# An antibody Fv against the toxin HipA

The target is HipA from Burkholderiales, possibly a single domain of it: MKQILSVPDQVGPLLQAARKSAGLSQTALAERLGISQSRLSAMELNPASISLAQLLALCGALNLELQVLAKARTADHRAPEW

The starting Fv is: VH: QVQLQQWGAGLLKPSETLSLTCAVYGGSLSRYLWSWIRQPPGKGLEWIGEIFNREITDYNPSLKSRVTISVDTSKNQFSLKLSSVTAADTAVYYCARLNLPEGSKFLENWGQGTLVTVSS VL: DVVMTQSPLSLPVTPGEPASISCRSSQSLLHPFLGISLDWYLQKPGQSPQLLIYLVSSRASGVPDRFSGSGSGTDFTLKISRVEAEDVGVYYCMQSSFRPPTFGQGTKVEIK

Computed backbone of the complex, before any changes:
């Protein structure tokens, strides 16, 4: 399943849903990361507080990957490949 | 800016329960961590614990068995209870807001402090 | 618990001169997920503590640029480039990389 991320407010619900799909409580994930449940809960509800390094680590722990893709162009010629 | 004012009983006997309240002005309790810290006379600071989103708490392991932090959202207040006090619990107690930029945790907007003395 | 040790514990200074306060942790403060969470607070006489520096080196809003923080691993330093009379009080470092957050014992800065 893929989700387009455009604003920080989408990140919290995405992480929460991925955690629940993995069958993890906040306490279980927080223990895995070596942080308190209160800190993890605050990050899920305040996604702008999450650093890039922390977001990547959370994605790794939740079996997610971040992809950066060039947006499709309307021209009928070559699109960039990355 | 956010301002915190605190109050509670300043003189207790051993075995009583310490009870302090912190009122938050100029902001909501929601989406922030709220903390209690204490400072024994002539000594340094000790983090007691924190609460997020009304119910999610984290307590200093040294105090965990005796500490409860709770929220009254209708009054925009949070409180500390510390049971079974002894003279070692004599301190100035502070409430503070915890901010979380980039996953850091620092204490801002401290209350004015409340001296609590436990008689010997 | 991570033990934070400050030195010196007492620092008499002359106005206009630099001051330096050391904070050493009993283990590296580099957390695999959080990074380094090390802050500095000032408690002026008769006042509550106030935040000066967070995340090792970031100045809090309204803090003069004469205050700077640095360090890594186990060794951290707060510097005041030119001490002013209003800078007197007790300085505390605090780590929040590891549970529970812990403070240094404080450094009392006073004008001699």
């Amino acid at each position: 399943m893929k989700q387009i991320l455009s604003v920080p407010d989408q990140v919290g619900p995405l992480l929460q849903a991925a955690r629940k799909s993995a069958g993890l409580s906040q306490t279980a994930l927080a223990e895995r990361l070596g942080i308190s449940q209160s800190r993890l809960s605050a990050m899920e509800l305040n996604p702008a507080s999450i650093s890039l390094a922390q977001l990547l680590a959370l994605c790794g722990a939740l079996n997610l990957e971040l992809q950066v893709l060039a947006k499709a162009r309307t021209a009928d010629h070559r699109a960039p490949e990355w | 800016q956010v301002q915190l004012q605190q109050w509670g009983a300043g003189l207790l006997k051993p075995s009583e329960t310490l009870s302090l309240t912190c009122a938050v002005y100029g902001g909501s309790l929601s989406r922030y961590l709220w903390s209690w810290i204490r400072q024994p006379p002539g000594k340094g600071l000790e983090w007691i614990g924190e609460i997020f989103n009304r119910e999610i708490t984290d307590y200093n392991p040294s105090l965990k068995s005796r500490v409860t932090i709770s929220v009254d959202t209708s009054k925009n207040q949070f409180s500390l209870k510390l049971s079974s006090v002894t003279a070692a619990d004599t301190a100035v107690y502070y409430c503070a807001r915890l901010n979380l930029p980039e996953g850091s945790k620092f204490l801002e907007n401290w209350g004015q402090g409340t001296l609590v003395t436990v008689s010997s | 618990d991570v033990v934070m040790t400050q030195s010196p514990l007492s620092l008499p200074v002359t106005p206009g001169e630099p001051a330096s306060i050391s904070c050493r942790s009993s283990q590296s403060l580099l957390h695999p997920f959080l990074g380094i969470s090390l802050d500095w607070y000032l408690q002026k006489p008769g006042q509550s503590p106030q935040l000066l520096i967070y995340l090792v080196s970031s100045r809090a809003s309204g803090v003069p640029d004469r205050f700077s923080g640095s360090g890594s691993g186990t060794d951290f330093t707060l510097k005041i480039s030119r001490v002013e009379a209003e800078d007197v009080g007790v300085y505390y470092c605090m780590q929040s990389s590891f549970r529970p957050p812990t403070f240094g014992q404080g450094t009392k800065v006073e004008i001699k």

The site runs mainly from L33 to L58, across short helices and their connecting loops. It mixes hydrophobic side chains with serines, exposed backbone and the positive charge of R39. Target residues carry no prefix, while H: and L: mark the antibody's heavy and light chains, each numbered sequentially. All structures and binding effects here come from calculation, with no experiment behind them.

## Around L45 and R39

With H:N53E/L:S96T, predicted binding is improved over the start. The longer glutamate in CDR-H2 rests against L45, which the asparagine only grazed, and H:R31 gains contact there too. In CDR-L3, position 96 gives up its backbone hydrogen bond to R39, while CDR-H3 rearranges its bonds around A48, S49 and Q54. Better coverage of L45 may contribute, but neither change is isolated. This variant becomes the current lead.

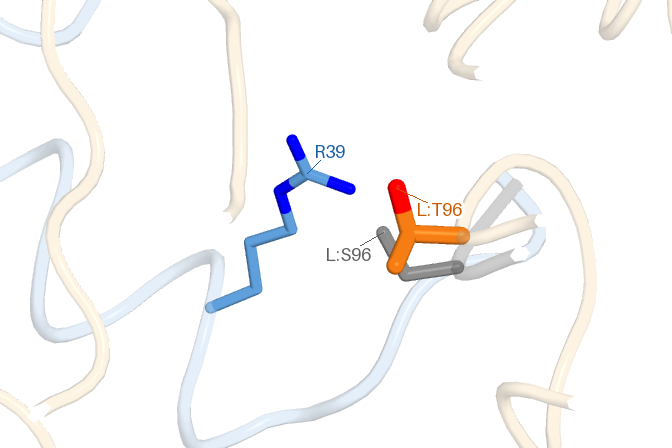
L:S96T beside R39, with the old side chain in gray, the new one in orange and the target in blue. Only one of the repeated predictions is pictured each time, with dashes for its possible hydrogen bonds; only those that persist from model to model count as bonds in the text.

H:R31M/H:F52W is expected to hurt. Methionine in CDR-H1 still touches L45 and N46, but the arginine's hydrogen bonds to them disappear. Tryptophan in CDR-H2 reaches S38 and bonds to S41, while its neighbours lose packing against S38 and L45. The lost polar bonds, the larger ring or both could be responsible, and the lead stands.

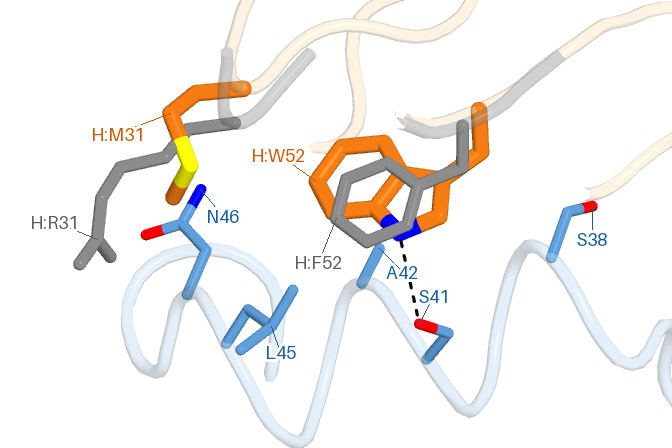
H:F52W and H:R31M with S38, S41, A42, L45 and N46.

## CDR-L1 and the patch around I35

For L:F33W/L:L34S, the predicted effect is strongly negative. In the lead, L:F33 nestles among L33, I35, M43, Q54, A57 and L58, and L:L34 lies against I35 and R39. The variant yields no reliable model of the complex, so its contacts cannot be read. Enlarging the ring while replacing its greasy neighbour with a small polar residue plausibly spoils the fit to this largely hydrophobic patch.

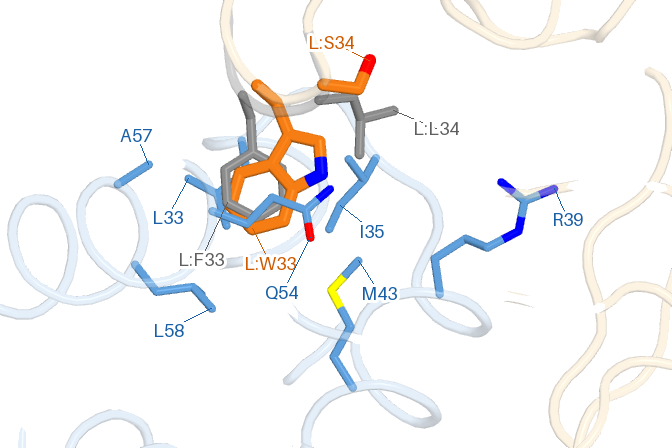
L:F33W and L:L34S with L33, I35, R39, M43, Q54, A57 and L58.

L:H31L sharply reduces predicted binding. The histidine sits against G34 and hydrogen-bonds to its backbone, a bond no leucine side chain can make. Again the Fv cannot be placed with confidence. Since this is a single change, it suggests that the histidine helps anchor CDR-L1, and the lead keeps it.

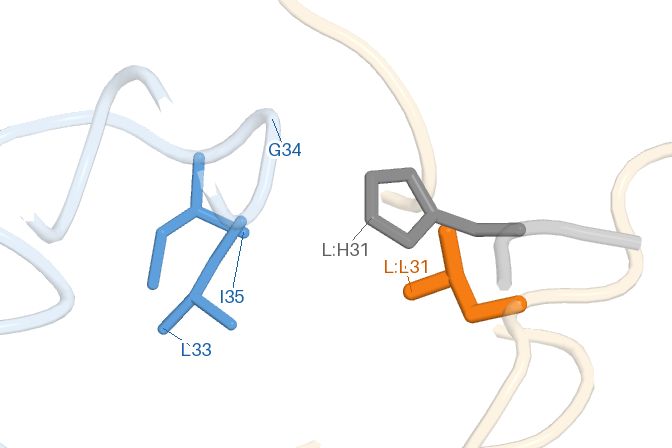
L:H31L, laid onto the earlier design's pose, near L33, G34 and I35.

## CDR-H3 and the surrounding loops

H:K105F is expected to help. The lysine in CDR-H3 holds a positive charge against R39, whereas phenylalanine keeps that contact without the charge and extends to M43. H:E50 now forms a salt bridge with R39, and H:L33 meets A42. Relief of repulsion and added hydrophobic contact probably outweigh the backbone bonds that CDR-H3 loses to R39 and A48. The change joins the current lead.

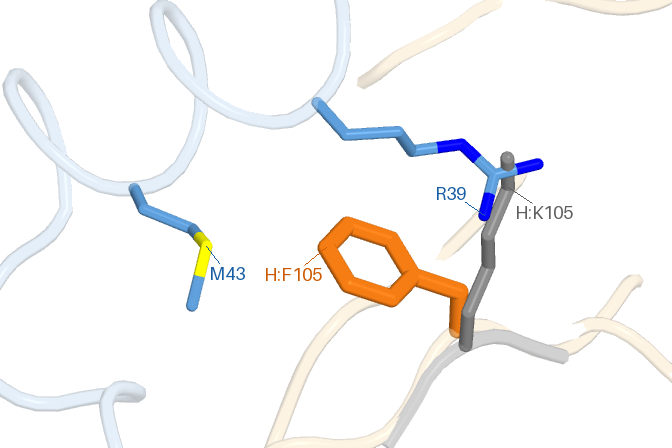
H:K105F next to R39 and M43.

L:S58T leaves predicted binding essentially unchanged. Neither serine nor threonine at this CDR-L2 position makes lasting contact with the target, so the extra methyl group has no obvious partner. The lead stays as it is.

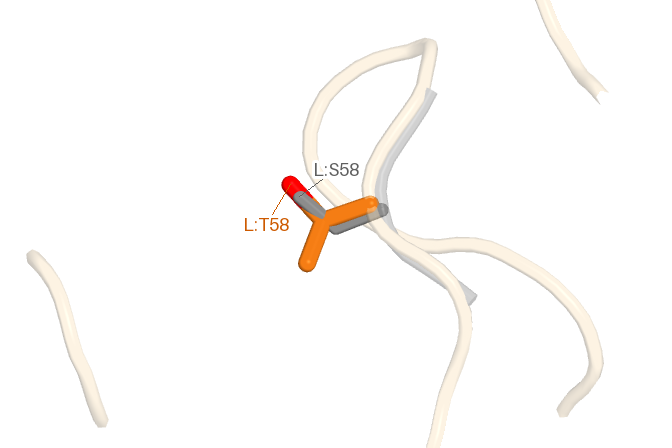
L:S58T, with no target residue close enough to draw.

With H:G103Q/L:R99H, predicted binding is greatly reduced. Glutamine preserves the main-chain bond to S49 and touches S51, but loses the glycine's backbone bond to Q54. In CDR-L3, the shorter histidine only brushes S36, where arginine made firm contact. New bonds from H:D58 to S38 do not compensate. CDR-H3 may need glycine's flexibility here, though the arginine's loss could matter as much.

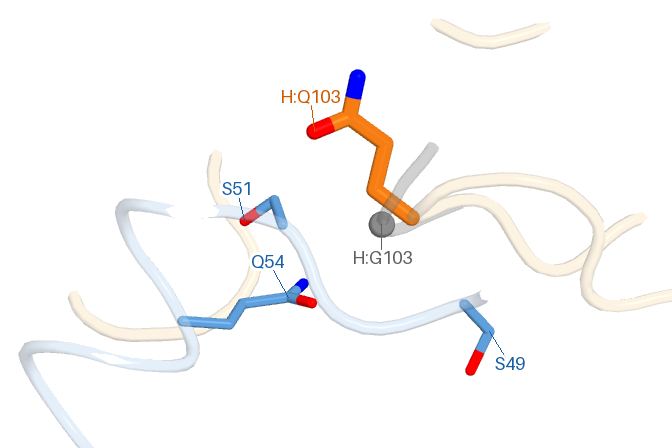
H:G103Q with S49, S51 and Q54.

The predicted effect of H:L107I is neutral. This CDR-H3 position has no persistent target contact with either isomer. Nearby H:L98 loses its contact with R39 at no evident cost, and the change is not kept.

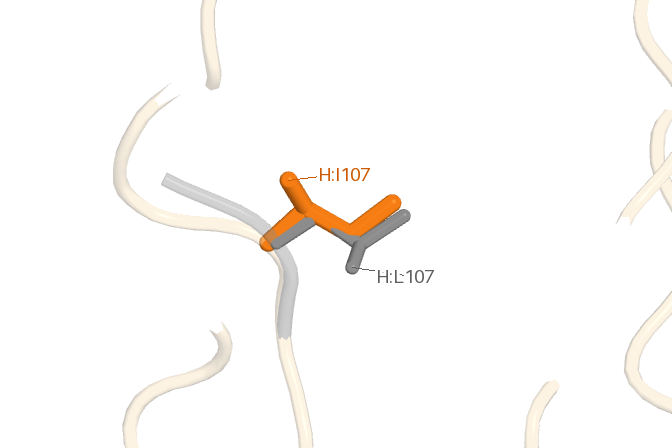
H:L107I, with no target residue within drawing range.

H:E53G/H:L100F also leaves predicted binding about the same. Glycine gives up the contact with L45, and H:R31 loses its bond to that residue's backbone. In CDR-H3, phenylalanine covers A42, N46 and S49 just as leucine does. Either both changes are tolerated or their effects cancel, which cautions against calling H:E53 essential. Neither is carried forward.

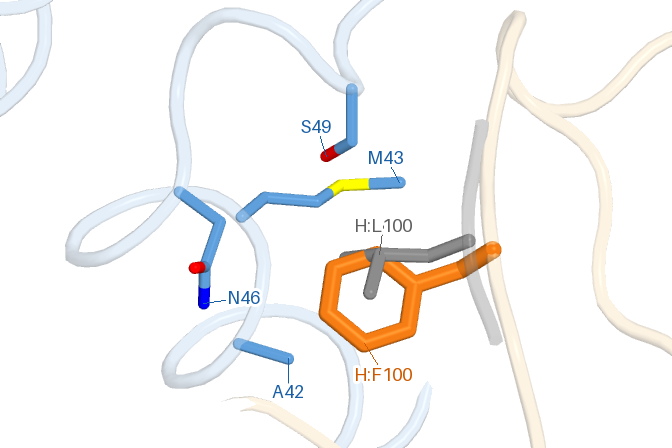
H:L100F with A42, M43, N46 and S49.

H:T57S/L:P101R is expected to hurt badly. The threonine in CDR-H2 and the proline in CDR-L3 make only glancing contact with S38 and R39, respectively, and no dependable bound arrangement emerges once they are replaced. Such light contacts do not explain the outcome. Losing proline's rigidity, or bringing another positive charge near R39, might, but the serine change cannot be excluded.

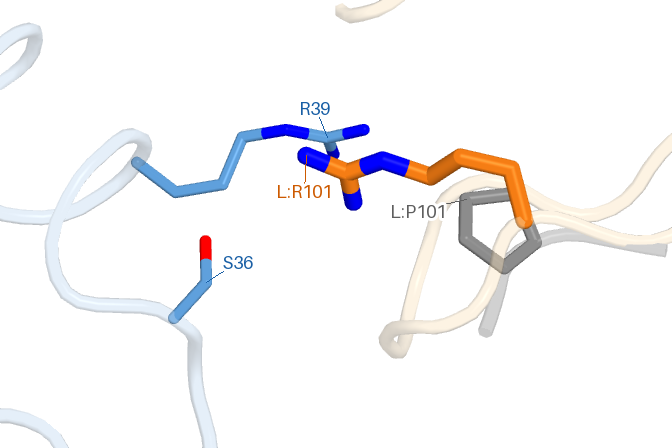
L:P101R, laid onto the earlier design's pose, near S36 and R39.

For H:P101V/L:S58T, the predicted effect is positive. Valine in CDR-H3 skims S49 much as proline does, and the threonine remains out of contact. The differences lie nearby: H:L100 shifts from A42 to M43, and H:F105 picks up A42. Because L:S58T alone is neutral, the valine is the likelier cause, perhaps by letting the loop settle differently. Both changes pass into the current lead.

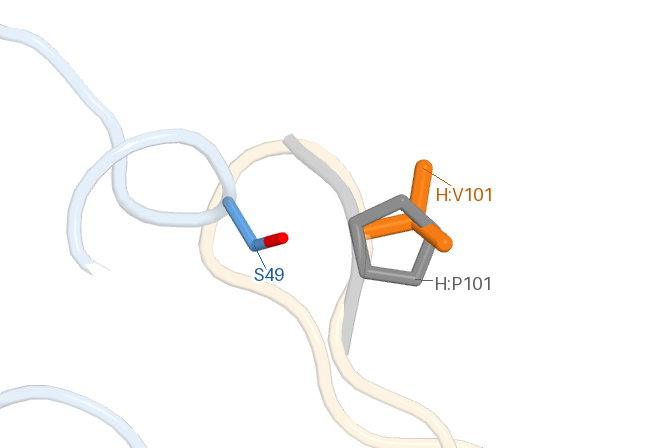
H:P101V beside S49.

## The S38 helix and the adjoining patch

With H:L33I, predicted binding is virtually unchanged. Isoleucine in CDR-H1 keeps the leucine's contacts with S38 and A42 and adds R39, while H:F105 loses A42. The exchange appears even, and the lead retains leucine.

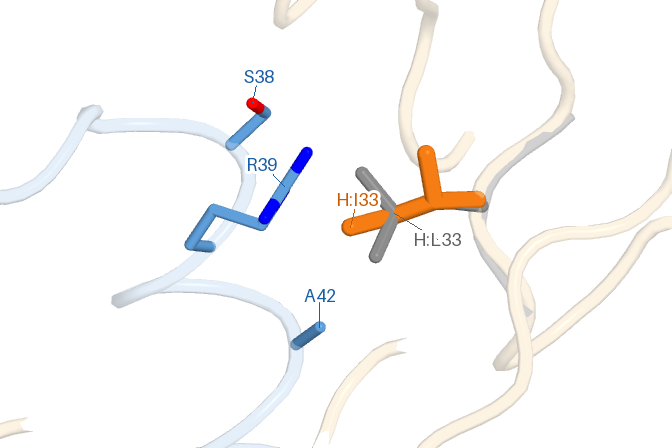
H:L33I with S38, R39 and A42.

H:D58G/L:F33W has a large negative predicted effect. Glycine in CDR-H2 abandons the aspartate's contact with S36. Tryptophan meets the same residues as phenylalanine and adds a bond to the Q54 backbone, but L:H31 no longer lies against G34, and H:L100 loses its backbone bond to S49. Both variants containing L:F33W fare badly, suggesting that the larger ring disturbs its surroundings, although it is never tried alone.

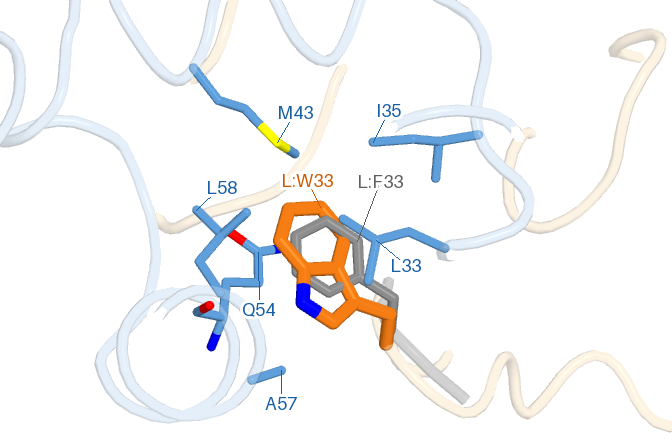
L:F33W with L33, I35, M43, Q54, A57 and L58.

L:L34I makes no appreciable difference to predicted binding. Both side chains lean on I35, so a similarly sized hydrophobic residue seems to serve at this CDR-L1 position. The lead is unaltered.

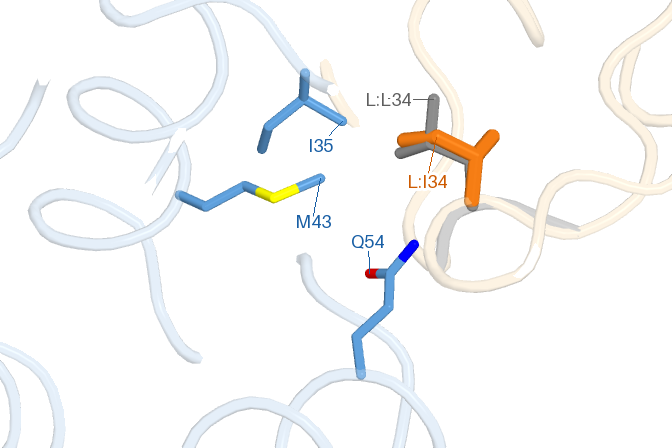
L:L34I with I35, M43 and Q54.

Predicted binding is reduced by H:F52W/H:L100V. Tryptophan reaches nothing beyond the S38, S41, A42 and L45 that phenylalanine already covers. The shorter valine loses M43 and the backbone bond to S49, while H:E50 and H:F105 lose packing against S38 and A42, respectively. This echoes the earlier H:F52W variant, but the smaller residue at H:100 could equally be responsible.

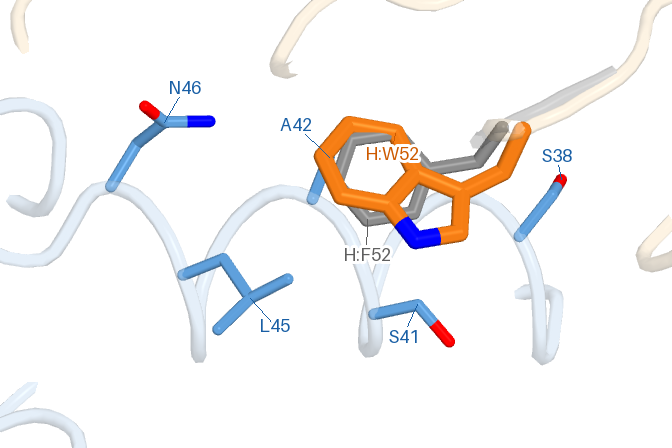
H:F52W with S38, S41, A42, L45 and N46.

## The interface as a whole

The best design overall carries H:N53E/H:P101V/H:K105F/L:S58T/L:S96T. Its predicted binding is greatly improved over the start, and its interface is modelled with confidence.

Its sequence is: VH: QVQLQQWGAGLLKPSETLSLTCAVYGGSLSRYLWSWIRQPPGKGLEWIGEIFEREITDYNPSLKSRVTISVDTSKNQFSLKLSSVTAADTAVYYCARLNLVEGSFFLENWGQGTLVTVSS VL: DVVMTQSPLSLPVTPGEPASISCRSSQSLLHPFLGISLDWYLQKPGQSPQLLIYLVSTRASGVPDRFSGSGSGTDFTLKISRVEAEDVGVYYCMQTSFRPPTFGQGTKVEIK

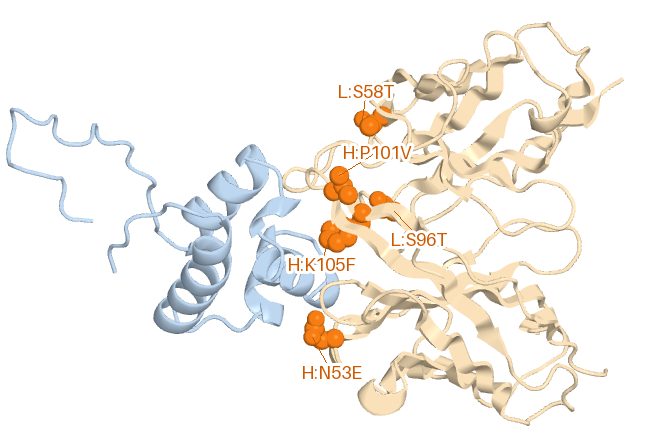
The final complex, with the target in pale blue, the binder in pale orange and side chains that differ from the start as orange spheres.

The predictions favor phenylalanine at L:33 in the patch around I35 and M43, at H:52 along the helix from S38 to L45, and at H:105 over R39, A42 and M43. Around R39, they favor this uncharged ring together with the acidic H:E50. Leucine or isoleucine suits H:33 and L:34, while H:100 appears to accept leucine or phenylalanine.

Exposed target backbone calls for hydrogen-bond partners: L:H31 at G34, H:R31 at L45 and N46, and the CDR-H3 main chain at S49 and Q54, with valine favored over proline at H:101.

The clearest things to avoid are lysine at H:105, beside R39, and leucine in place of L:H31. On the weaker evidence of paired changes, the predictions also discourage tryptophan at L:33 or H:52, shrinking H:L100, and replacing H:G103, H:D58, L:R99 or L:P101.